The target is a polyketide cyclase from an Acidobacteriota bacterium, possibly a single domain of it.

Target sequence: MGKDGVERVSITIDAPIDVVWSVFTDVERWPTWASSFTSVELIDGPMRFGAKARIRQPRLPTLVWEVTKWSPGHSWTWTATSPGARTEASHVLTRSGEGTLAEQSITSSGPLGRVAAFLWRSVTRRYLAIEAAGLKQQSERVAATSRVAAAVKAS

Starting minibinder: LRAALLDPDSPEGRRIYANLAYYYAVLIEGKPPEGVPIPGPPLTPEEVLEVLEDFEDDEELQEFKEAVRRRIAQ

Computed backbone of the complex, before any changes:
Amino acid sequence: MGKDGVERVSITIDAPIDVVWSVFTDVERWPTWASSFTSVELIDGPMRFGAKARIRQPRLPTLVWEVTKWSPGHSWTWTATSPGARTEASHVLTRSGEGTLAEQSITSSGPLGRVAAFLWRSVTRRYLAIEAAGLKQQSERVAATSRVAAAVKAS
Amino acid sequence: LRAALLDPDSPEGRRIYANLAYYYAVLIEGKPPEGVPIPGPPLTPEEVLEVLEDFEDDEELQEFKEAVRRRIAQ
């Protein structure tokens, strides 16, 4: 964790960006490929600007996250607040050759945000790594399935 | 009681954070949080200040520390 309360992860995924985007934004399915999530429940609409999700994770407080930046096909940020703390989670996808670079960051602000970031720094780092690896594996599995289906149709 | 020594996976780490959130809600927001009890014995204002001293100041953190200092003086 840097002095600014930021944790980051990046990973290269051997899948087209549109496949990765569809896997990543299907947030209620995250627990099926990322063990860092107990549940993700959309409580206000589908993923879009202003969407809200209740996220339960082991060892972390349950929080409601609101989508505060939304760039379809590319990125989103959602924000959770608690007394004295504001936490932003940024999710950015970029084309990388035939694959995708996925970047995630967690930024905590406010007087208790830095305290929370410090207290949960090891858990946050581990959970980001689990999520990145899970996104890669799930996206590559989906892409491989699509290639097989396309090959069968062409034959 | 140092923030650097806290384990967030422990009941103690969670207790300390819950106390900090309670103090912030009362002293800065002017309303105690409802419905979520702080596990274990409450921290004193002196203990709260001790935890906060491990973090670099900004205007908001200084305001919170000063509010805690005023509580100690009472």

Every structure and binding effect described here is computed, and none is measured.

We begin with Y17E/A21I/L52V. In the binder's first helix, Tyr17 rests against target Ala116, Leu119 and Trp120, and Ala21 grazes target Pro83 and Leu112. Binder Leu52, in the second helix, also brushes that leucine. If these swaps are made, binding is likely to be poorer. No reliable pose emerges, and the starting design remains the parent, our best so far. A charge facing a greasy surface is a plausible culprit, though the swaps cannot be separated.

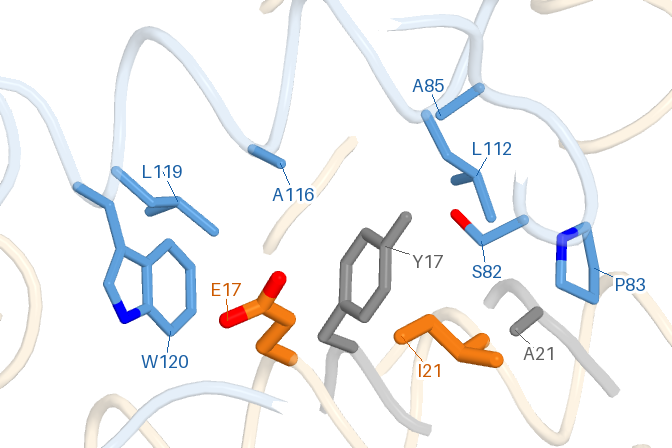
Y17E and A21I near target Pro83, Leu112, Leu119 and Trp120, with old side chains gray, new ones orange and target residues blue. In every panel, a dashed line is a polar contact in that particular model; the text follows the consensus of the predictions, so the two can differ.

Next is A4V/L20V/F55Y. Binder Ala4 has no steady partner, Leu20 touches target Leu112, and the binder's loop residue Phe55 lies against target Val115 and Phe118. This variant is predicted to bind about as well as the parent, which we keep. Val4 still finds no partner, Val20 retains target Leu112, and Tyr55 holds target Val115 but loses Phe118. Binder Glu29 gains a hydrogen bond to the target's Gly84 backbone, so small gains and losses may cancel.

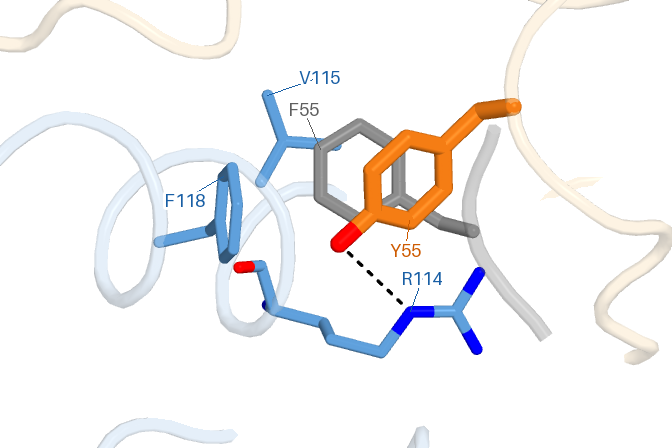
F55Y beside target Arg114, Val115 and Phe118.

Y17P/L61T/F64N changes binder Tyr17 along with Leu61 and Phe64 of the third helix, which cover target Pro111 and Leu112 respectively. With these in place, the binder is predicted to fall far short of the parent. The model cannot place it with confidence. Proline tends to break helices, and the other swaps remove hydrophobic bulk, so any of them could contribute.

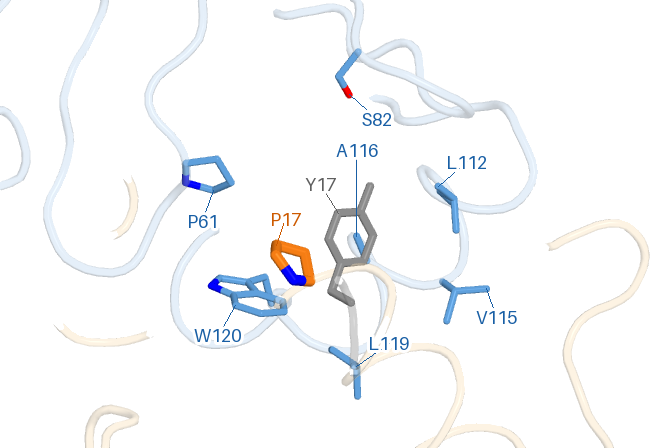
Y17P near target Leu112, Ala116, Leu119 and Trp120.

A4F/Y17M pairs the binder's unengaged Ala4 with Tyr17, the neighbor of target Ala116, Leu119 and Trp120. Swapped into the parent, the pair boosts predicted binding. Phe4 reaches target Leu119, as does binder Phe55, while Met17 lies against target Trp120. Target Arg114 trades a backbone hydrogen bond from binder Glu56 for a salt bridge with binder Glu60. Wider hydrophobic coverage may explain the gain, though neither swap can claim it alone. This becomes the parent.

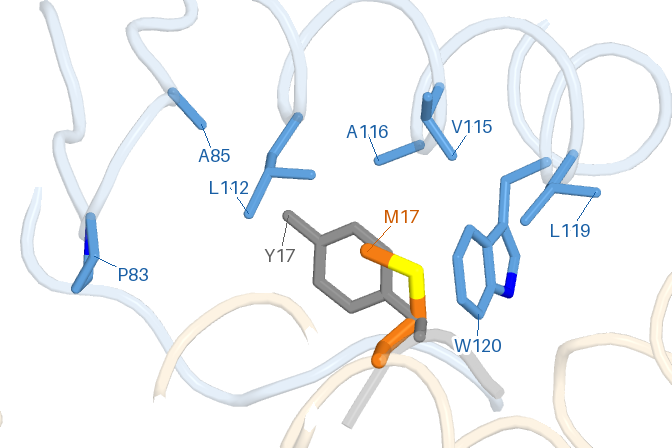
Y17M facing target Leu112, Ala116, Leu119 and Trp120.

Now consider Y24Q. Tyr24, in the binder's first helix, spreads across target Pro83, Gly84, Pro111 and Leu112. If this swap is made, binding is likely to be far better. Gln24 stays against target Gly84 and Pro111 and hydrogen-bonds to the Gly84 backbone. The pose shifts: binder Phe4 moves from target Leu119 to Phe118, binder Met17 picks up Leu119, and binder Glu56 forms a salt bridge with target Arg114. A slimmer, polar side chain probably suits this exposed backbone and lets the binder settle differently. We carry Y24Q forward.

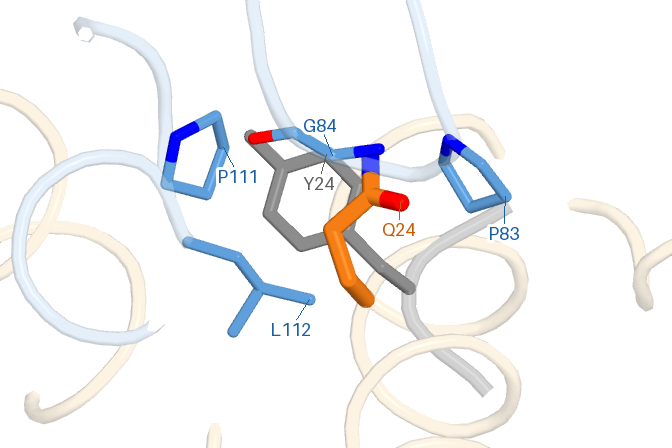
Y24Q among target Pro83, Gly84, Pro111 and Leu112.

E56K/D58W changes two acidic residues in a binder loop, both salt-bridged to target Arg114. The variant is predicted to bind far worse, and it yields no dependable pose. Both negative charges are gone and a positive one arrives, which probably turns attraction to the arginine into repulsion.

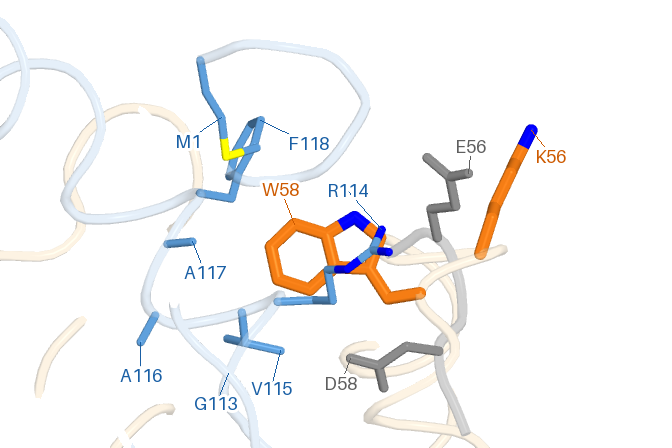
E56K and D58W laid onto the parent's pose, near target Arg114, Val115 and Phe118.

In P8R/A21G/L61M, the binder's loop residue Pro8 starts against target Leu119 and Trp120. Binder Ala21 skims target Pro83 and Leu112, and binder Leu61 skims target Gly110, Pro111 and Arg114. With these swaps in place, the binder is expected to outbind the parent. The pose shifts, and Arg8 makes a backbone-to-backbone hydrogen bond with target Leu119. Binder Leu6 engages target Leu119 and Arg121, and binder Asp7 also meets Arg121. Met61 settles on target Pro111 and Gly21 only brushes Leu112, while binder Gln24 gives up its Gly84 hydrogen bond. Replacing proline frees a backbone NH and may help the loop dock, though that swap is not isolated. All three join the parent.

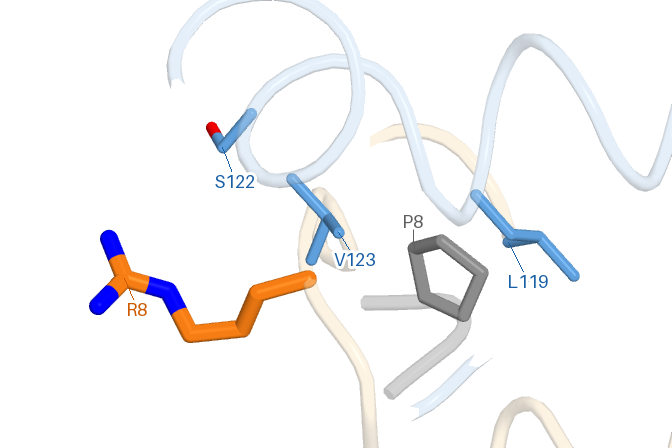
P8R near target Leu119, Ser122 and Val123, with the old binder laid onto the new pose.

F64Y adds a hydroxyl to the binder ring that covers target Pro111 and Leu112. Swapped into the parent, it severely impairs predicted binding. Tyr64 keeps target Pro111 but loses Leu112, and binder Asp7 loses backbone hydrogen bonds with target Ser122. The hydroxyl presumably fits this nonpolar spot badly and disturbs the interface farther away.

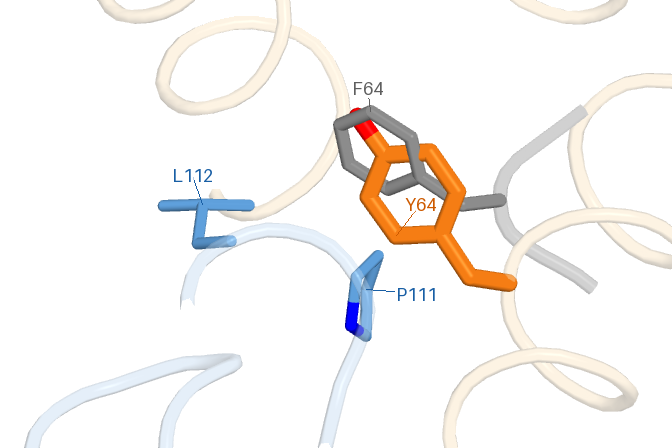
F64Y beside target Pro111 and Leu112.

D9E/R14Y/L20A comes next. Binder Asp9 touches target Arg59 and Trp120, binder Arg14 leans on the same tryptophan, and binder Leu20 meets target Leu112 and Val115. If these swaps are made, binding is likely to be far poorer. No trustworthy pose is found. Alanine may leave a hydrophobic gap that the earlier valine did not, but the changes around target Trp120 could matter as much.

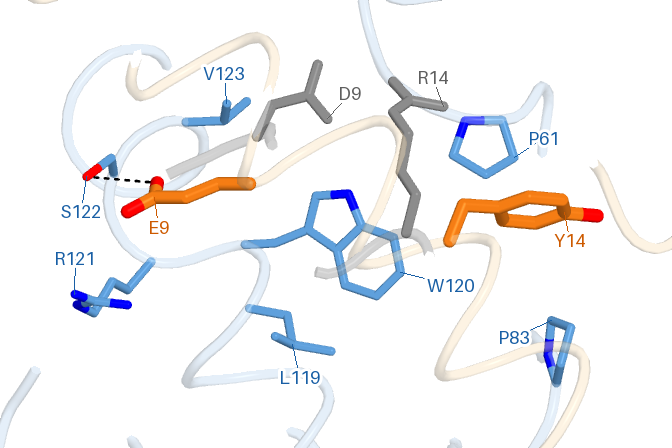
D9E and R14Y near target Leu119, Trp120, Arg121 and Ser122.

In F4L/D7S/E56D, binder Phe4 starts against target Phe118. Binder Asp7 lies along target Arg121 and hydrogen-bonds with Ser122, and binder Glu56 has a backbone hydrogen bond with target Arg114. The variant is predicted to bind worse. Asp56 preserves its bond, but Leu4 has no steady partner and Ser7 only grazes target Arg59, Ser122 and Val123. A looser N-terminal loop on the binder seems the likeliest cause.

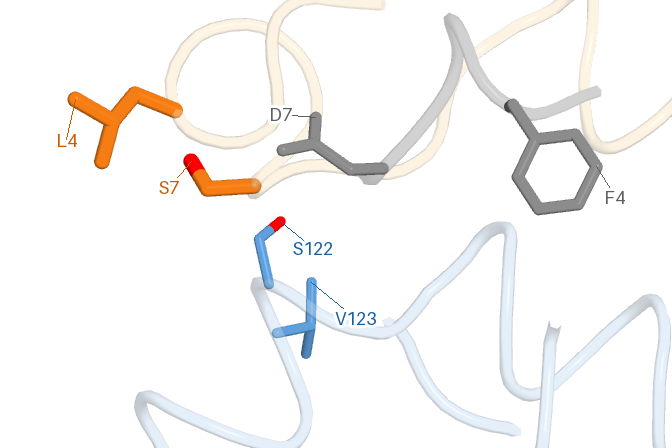
D7S and F4L, with target Ser122 and Val123 drawn and the old binder laid onto the new pose.

E60D shortens a side chain in the binder's third helix that forms a salt bridge with target Arg86 and touches Pro111. With it in place, the binder is predicted to underperform the parent by a wide margin. Asp60 keeps the proline contact but loses the salt bridge. The charge is unchanged, so the missing methylene, and the reach it provides, probably accounts for the loss.

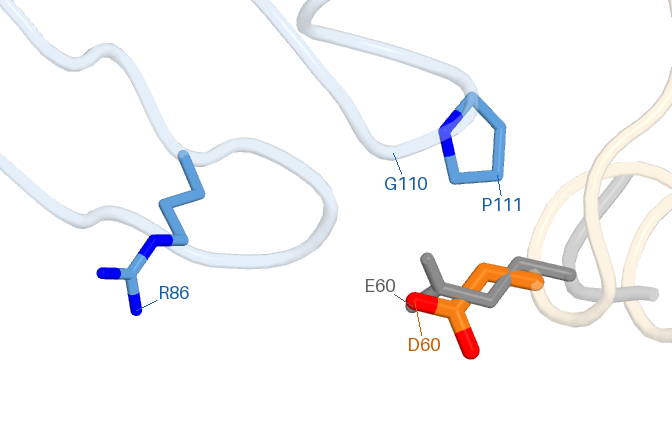
E60D near target Arg86, Gly110 and Pro111.

Q24L/E60D combines that swap with one at binder Gln24, which now rests on target Pro83 and Leu112. Swapped into the parent, the pair sharply impairs predicted binding. The binder adopts a different pose, with Leu24 against target Val115 and Phe118 and Asp60 salt-bridged to target Arg121. Since E60D is costly alone, we learn little about leucine itself, except that it offers no rescue.

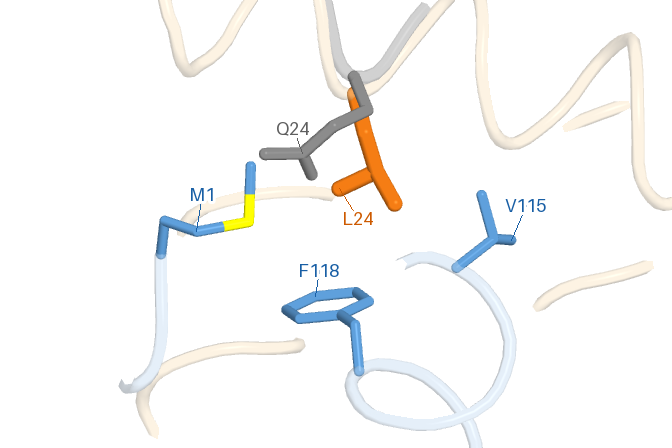
Q24L near target Val115 and Phe118, with the old binder laid onto the new pose.

L52Y/D54Y alters the binder's second helix, where Leu52 just reaches target Val115 and Asp54 just reaches target Lys3. If both swaps are made, binding is likely to be much poorer. Tyr52 meets target Leu119, Tyr54 finds no lasting partner, and the pose shifts. Binder Phe4 and Leu6 lose their hold on the target, suggesting that the added bulk displaces their loop.

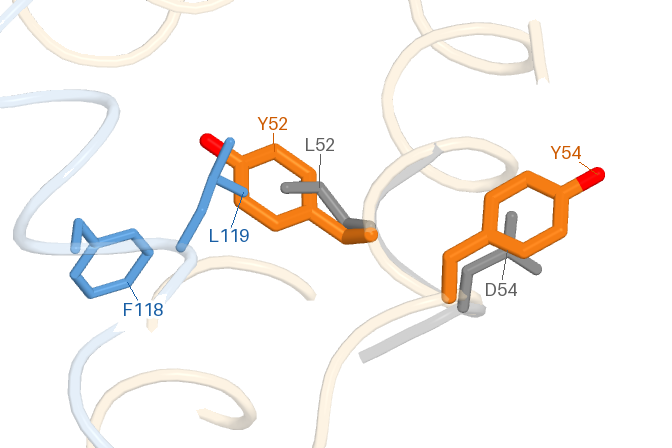
L52Y and D54Y near target Phe118 and Leu119, with the old binder laid onto the new pose.

Now take L6F/R14G/E60Q. Binder Leu6 touches target Leu119 and makes a backbone hydrogen bond with Arg121, binder Arg14 leans on target Trp120, and binder Glu60 pairs with target Arg86. This variant is predicted to bind far worse. In a shifted pose, Phe6 keeps only the leucine contact, Gly14 hardly reaches the tryptophan, and neutral Gln60 touches target Pro111 without a salt bridge. That loss echoes E60D, though all three swaps may contribute.

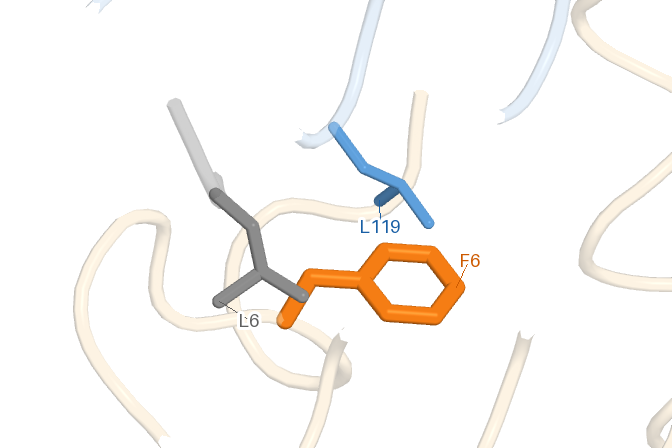
L6F beside target Leu119, with the old binder laid onto the new pose.

M17S changes a binder residue that by now nestles among target Leu112, Val115, Ala116, Leu119 and Trp120. With serine in place, the binder is expected to trail the parent badly. No convincing pose remains. A short polar side chain presumably leaves the middle of this hydrophobic patch unfilled.

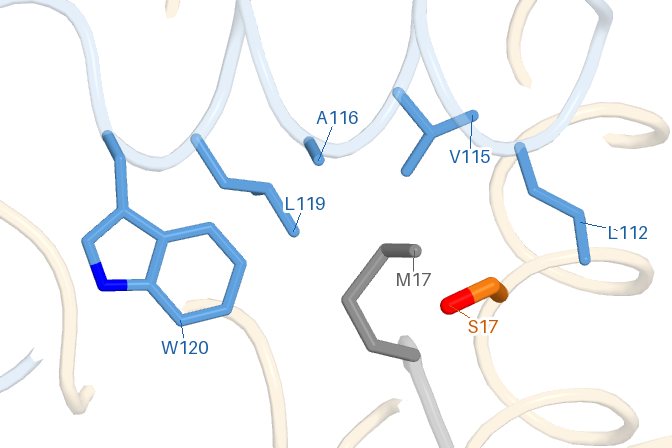
M17S facing target Leu112, Val115, Ala116, Leu119 and Trp120.

D9H/D57I replaces two aspartates in binder loops: Asp9, against target Arg59 and Trp120, and Asp57, at the fringe of target Arg114. Swapped into the parent, they greatly impair predicted binding, and the model settles on no clear pose. Each removes a negative charge near a target arginine, but charge may not be the whole story, since the variant carrying D9E also fares poorly.

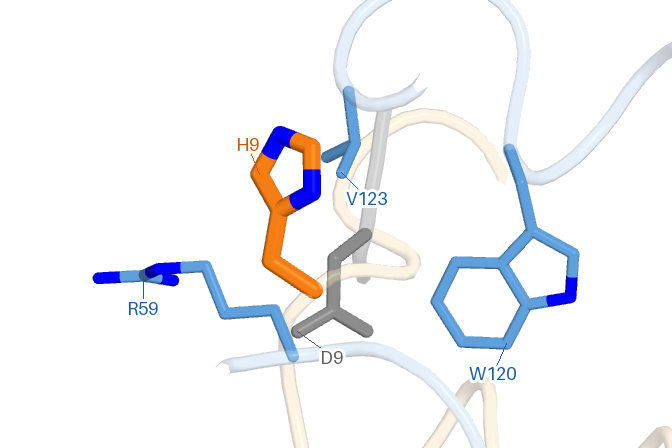
D9H near target Arg59, Trp120 and Val123.

F4L/M17R/M61I involves binder Phe4 on target Phe118, binder Met17 in the hydrophobic patch, and binder Met61 on target Pro111. If these swaps are made, binding is likely to be far poorer. The binder's placement becomes uncertain. Burying arginine's charge among nonpolar residues is a reasonable suspect, although the other swaps may add to the cost.

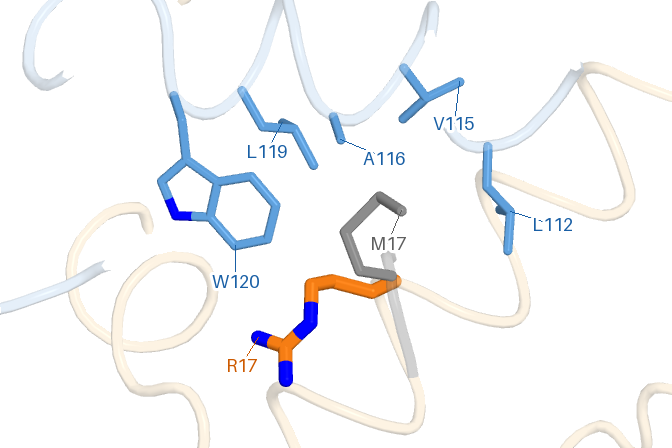
M17R among target Leu112, Val115, Ala116, Leu119 and Trp120.

In L6A/V51L/E56D, binder Leu6 starts on target Leu119 and Arg121, binder Val51 brushes target Val115, and binder Glu56 has its backbone bond with target Arg114. The variant is predicted to bind much worse. Ala6 has no steady contact, and Leu51 and Asp56 only skim their partners. Binder Phe4 also leaves target Phe118, and binder Asp7 loses backbone bonds with target Ser122, so Leu6 may anchor the whole loop.

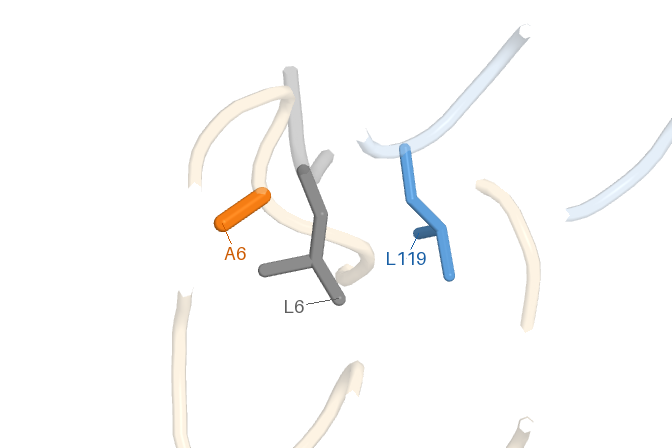
L6A beside target Leu119.

M17W puts a large ring where the binder's methionine meets target Leu112, Val115, Ala116, Leu119 and Trp120. With it in place, the binder is predicted to fall well below the parent, a large loss. Trp17 retains only target Ala116 and Trp120, the pose shifts, and binder Phe4, Leu6 and Asp7 all lose contacts. Tryptophan is probably too bulky and rigid to fit where methionine can flex.

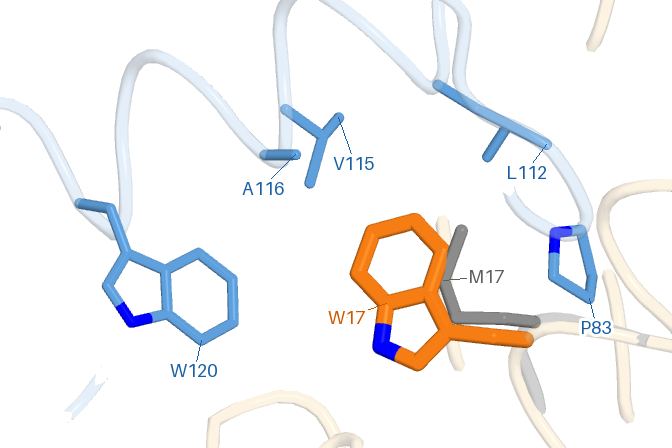
M17W near target Leu112, Val115, Ala116 and Trp120, with the old binder laid onto the new pose.

The best design overall is therefore the parent carrying A4F/P8R/Y17M/A21G/Y24Q/L61M. It is predicted to bind far better than the start, with a confidently modelled interface.

Final minibinder: LRAFLLDRDSPEGRRIMANLGYYQAVLIEGKPPEGVPIPGPPLTPEEVLEVLEDFEDDEEMQEFKEAVRRRIAQ

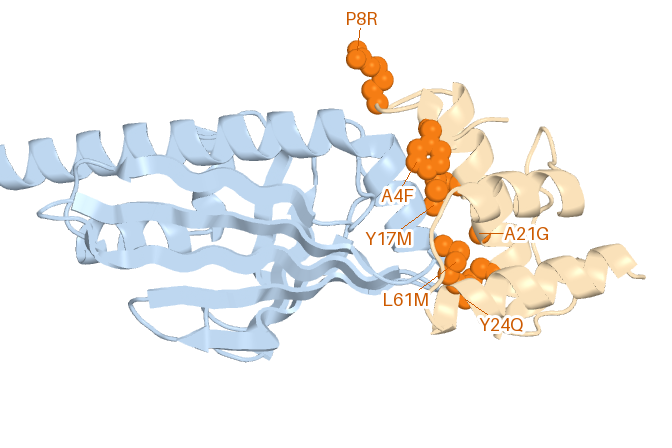
The whole final complex, with the target pale blue, the binder pale orange and side chains that differ from the start as orange spheres.

So what does this target want? The predictions favor well-fitted hydrophobic cover from target Pro111 to Trp120. On the binder, that means flexible methionine at 17, an aliphatic residue at 20, phenylalanine at 55 and 64, and methionine at 61. Binder position 24, beside target Pro83, does much better with glutamine than with tyrosine.

Around that core, the predictions favor acidic binder residues facing the target's arginines: Glu60 with the length to reach Arg86, and Glu56 and Asp58 beside Arg114. They also favor a docked N-terminal loop, with binder Phe4 and Leu6 on target Phe118 and Leu119, binder Asp7 and Arg8 supplying hydrogen bonds, and binder Asp9 and Arg14 against target Trp120. Much of the evidence for these loop positions comes from combined swaps.

The clearest things to avoid in the binder, each computed singly, are serine or tryptophan at 17, tyrosine at 64 and aspartate at 60. Less directly, the predictions also disfavor charge at 17, stripping the acids near target Arg114, shrinking the N-terminal anchors and adding bulky rings to the second helix.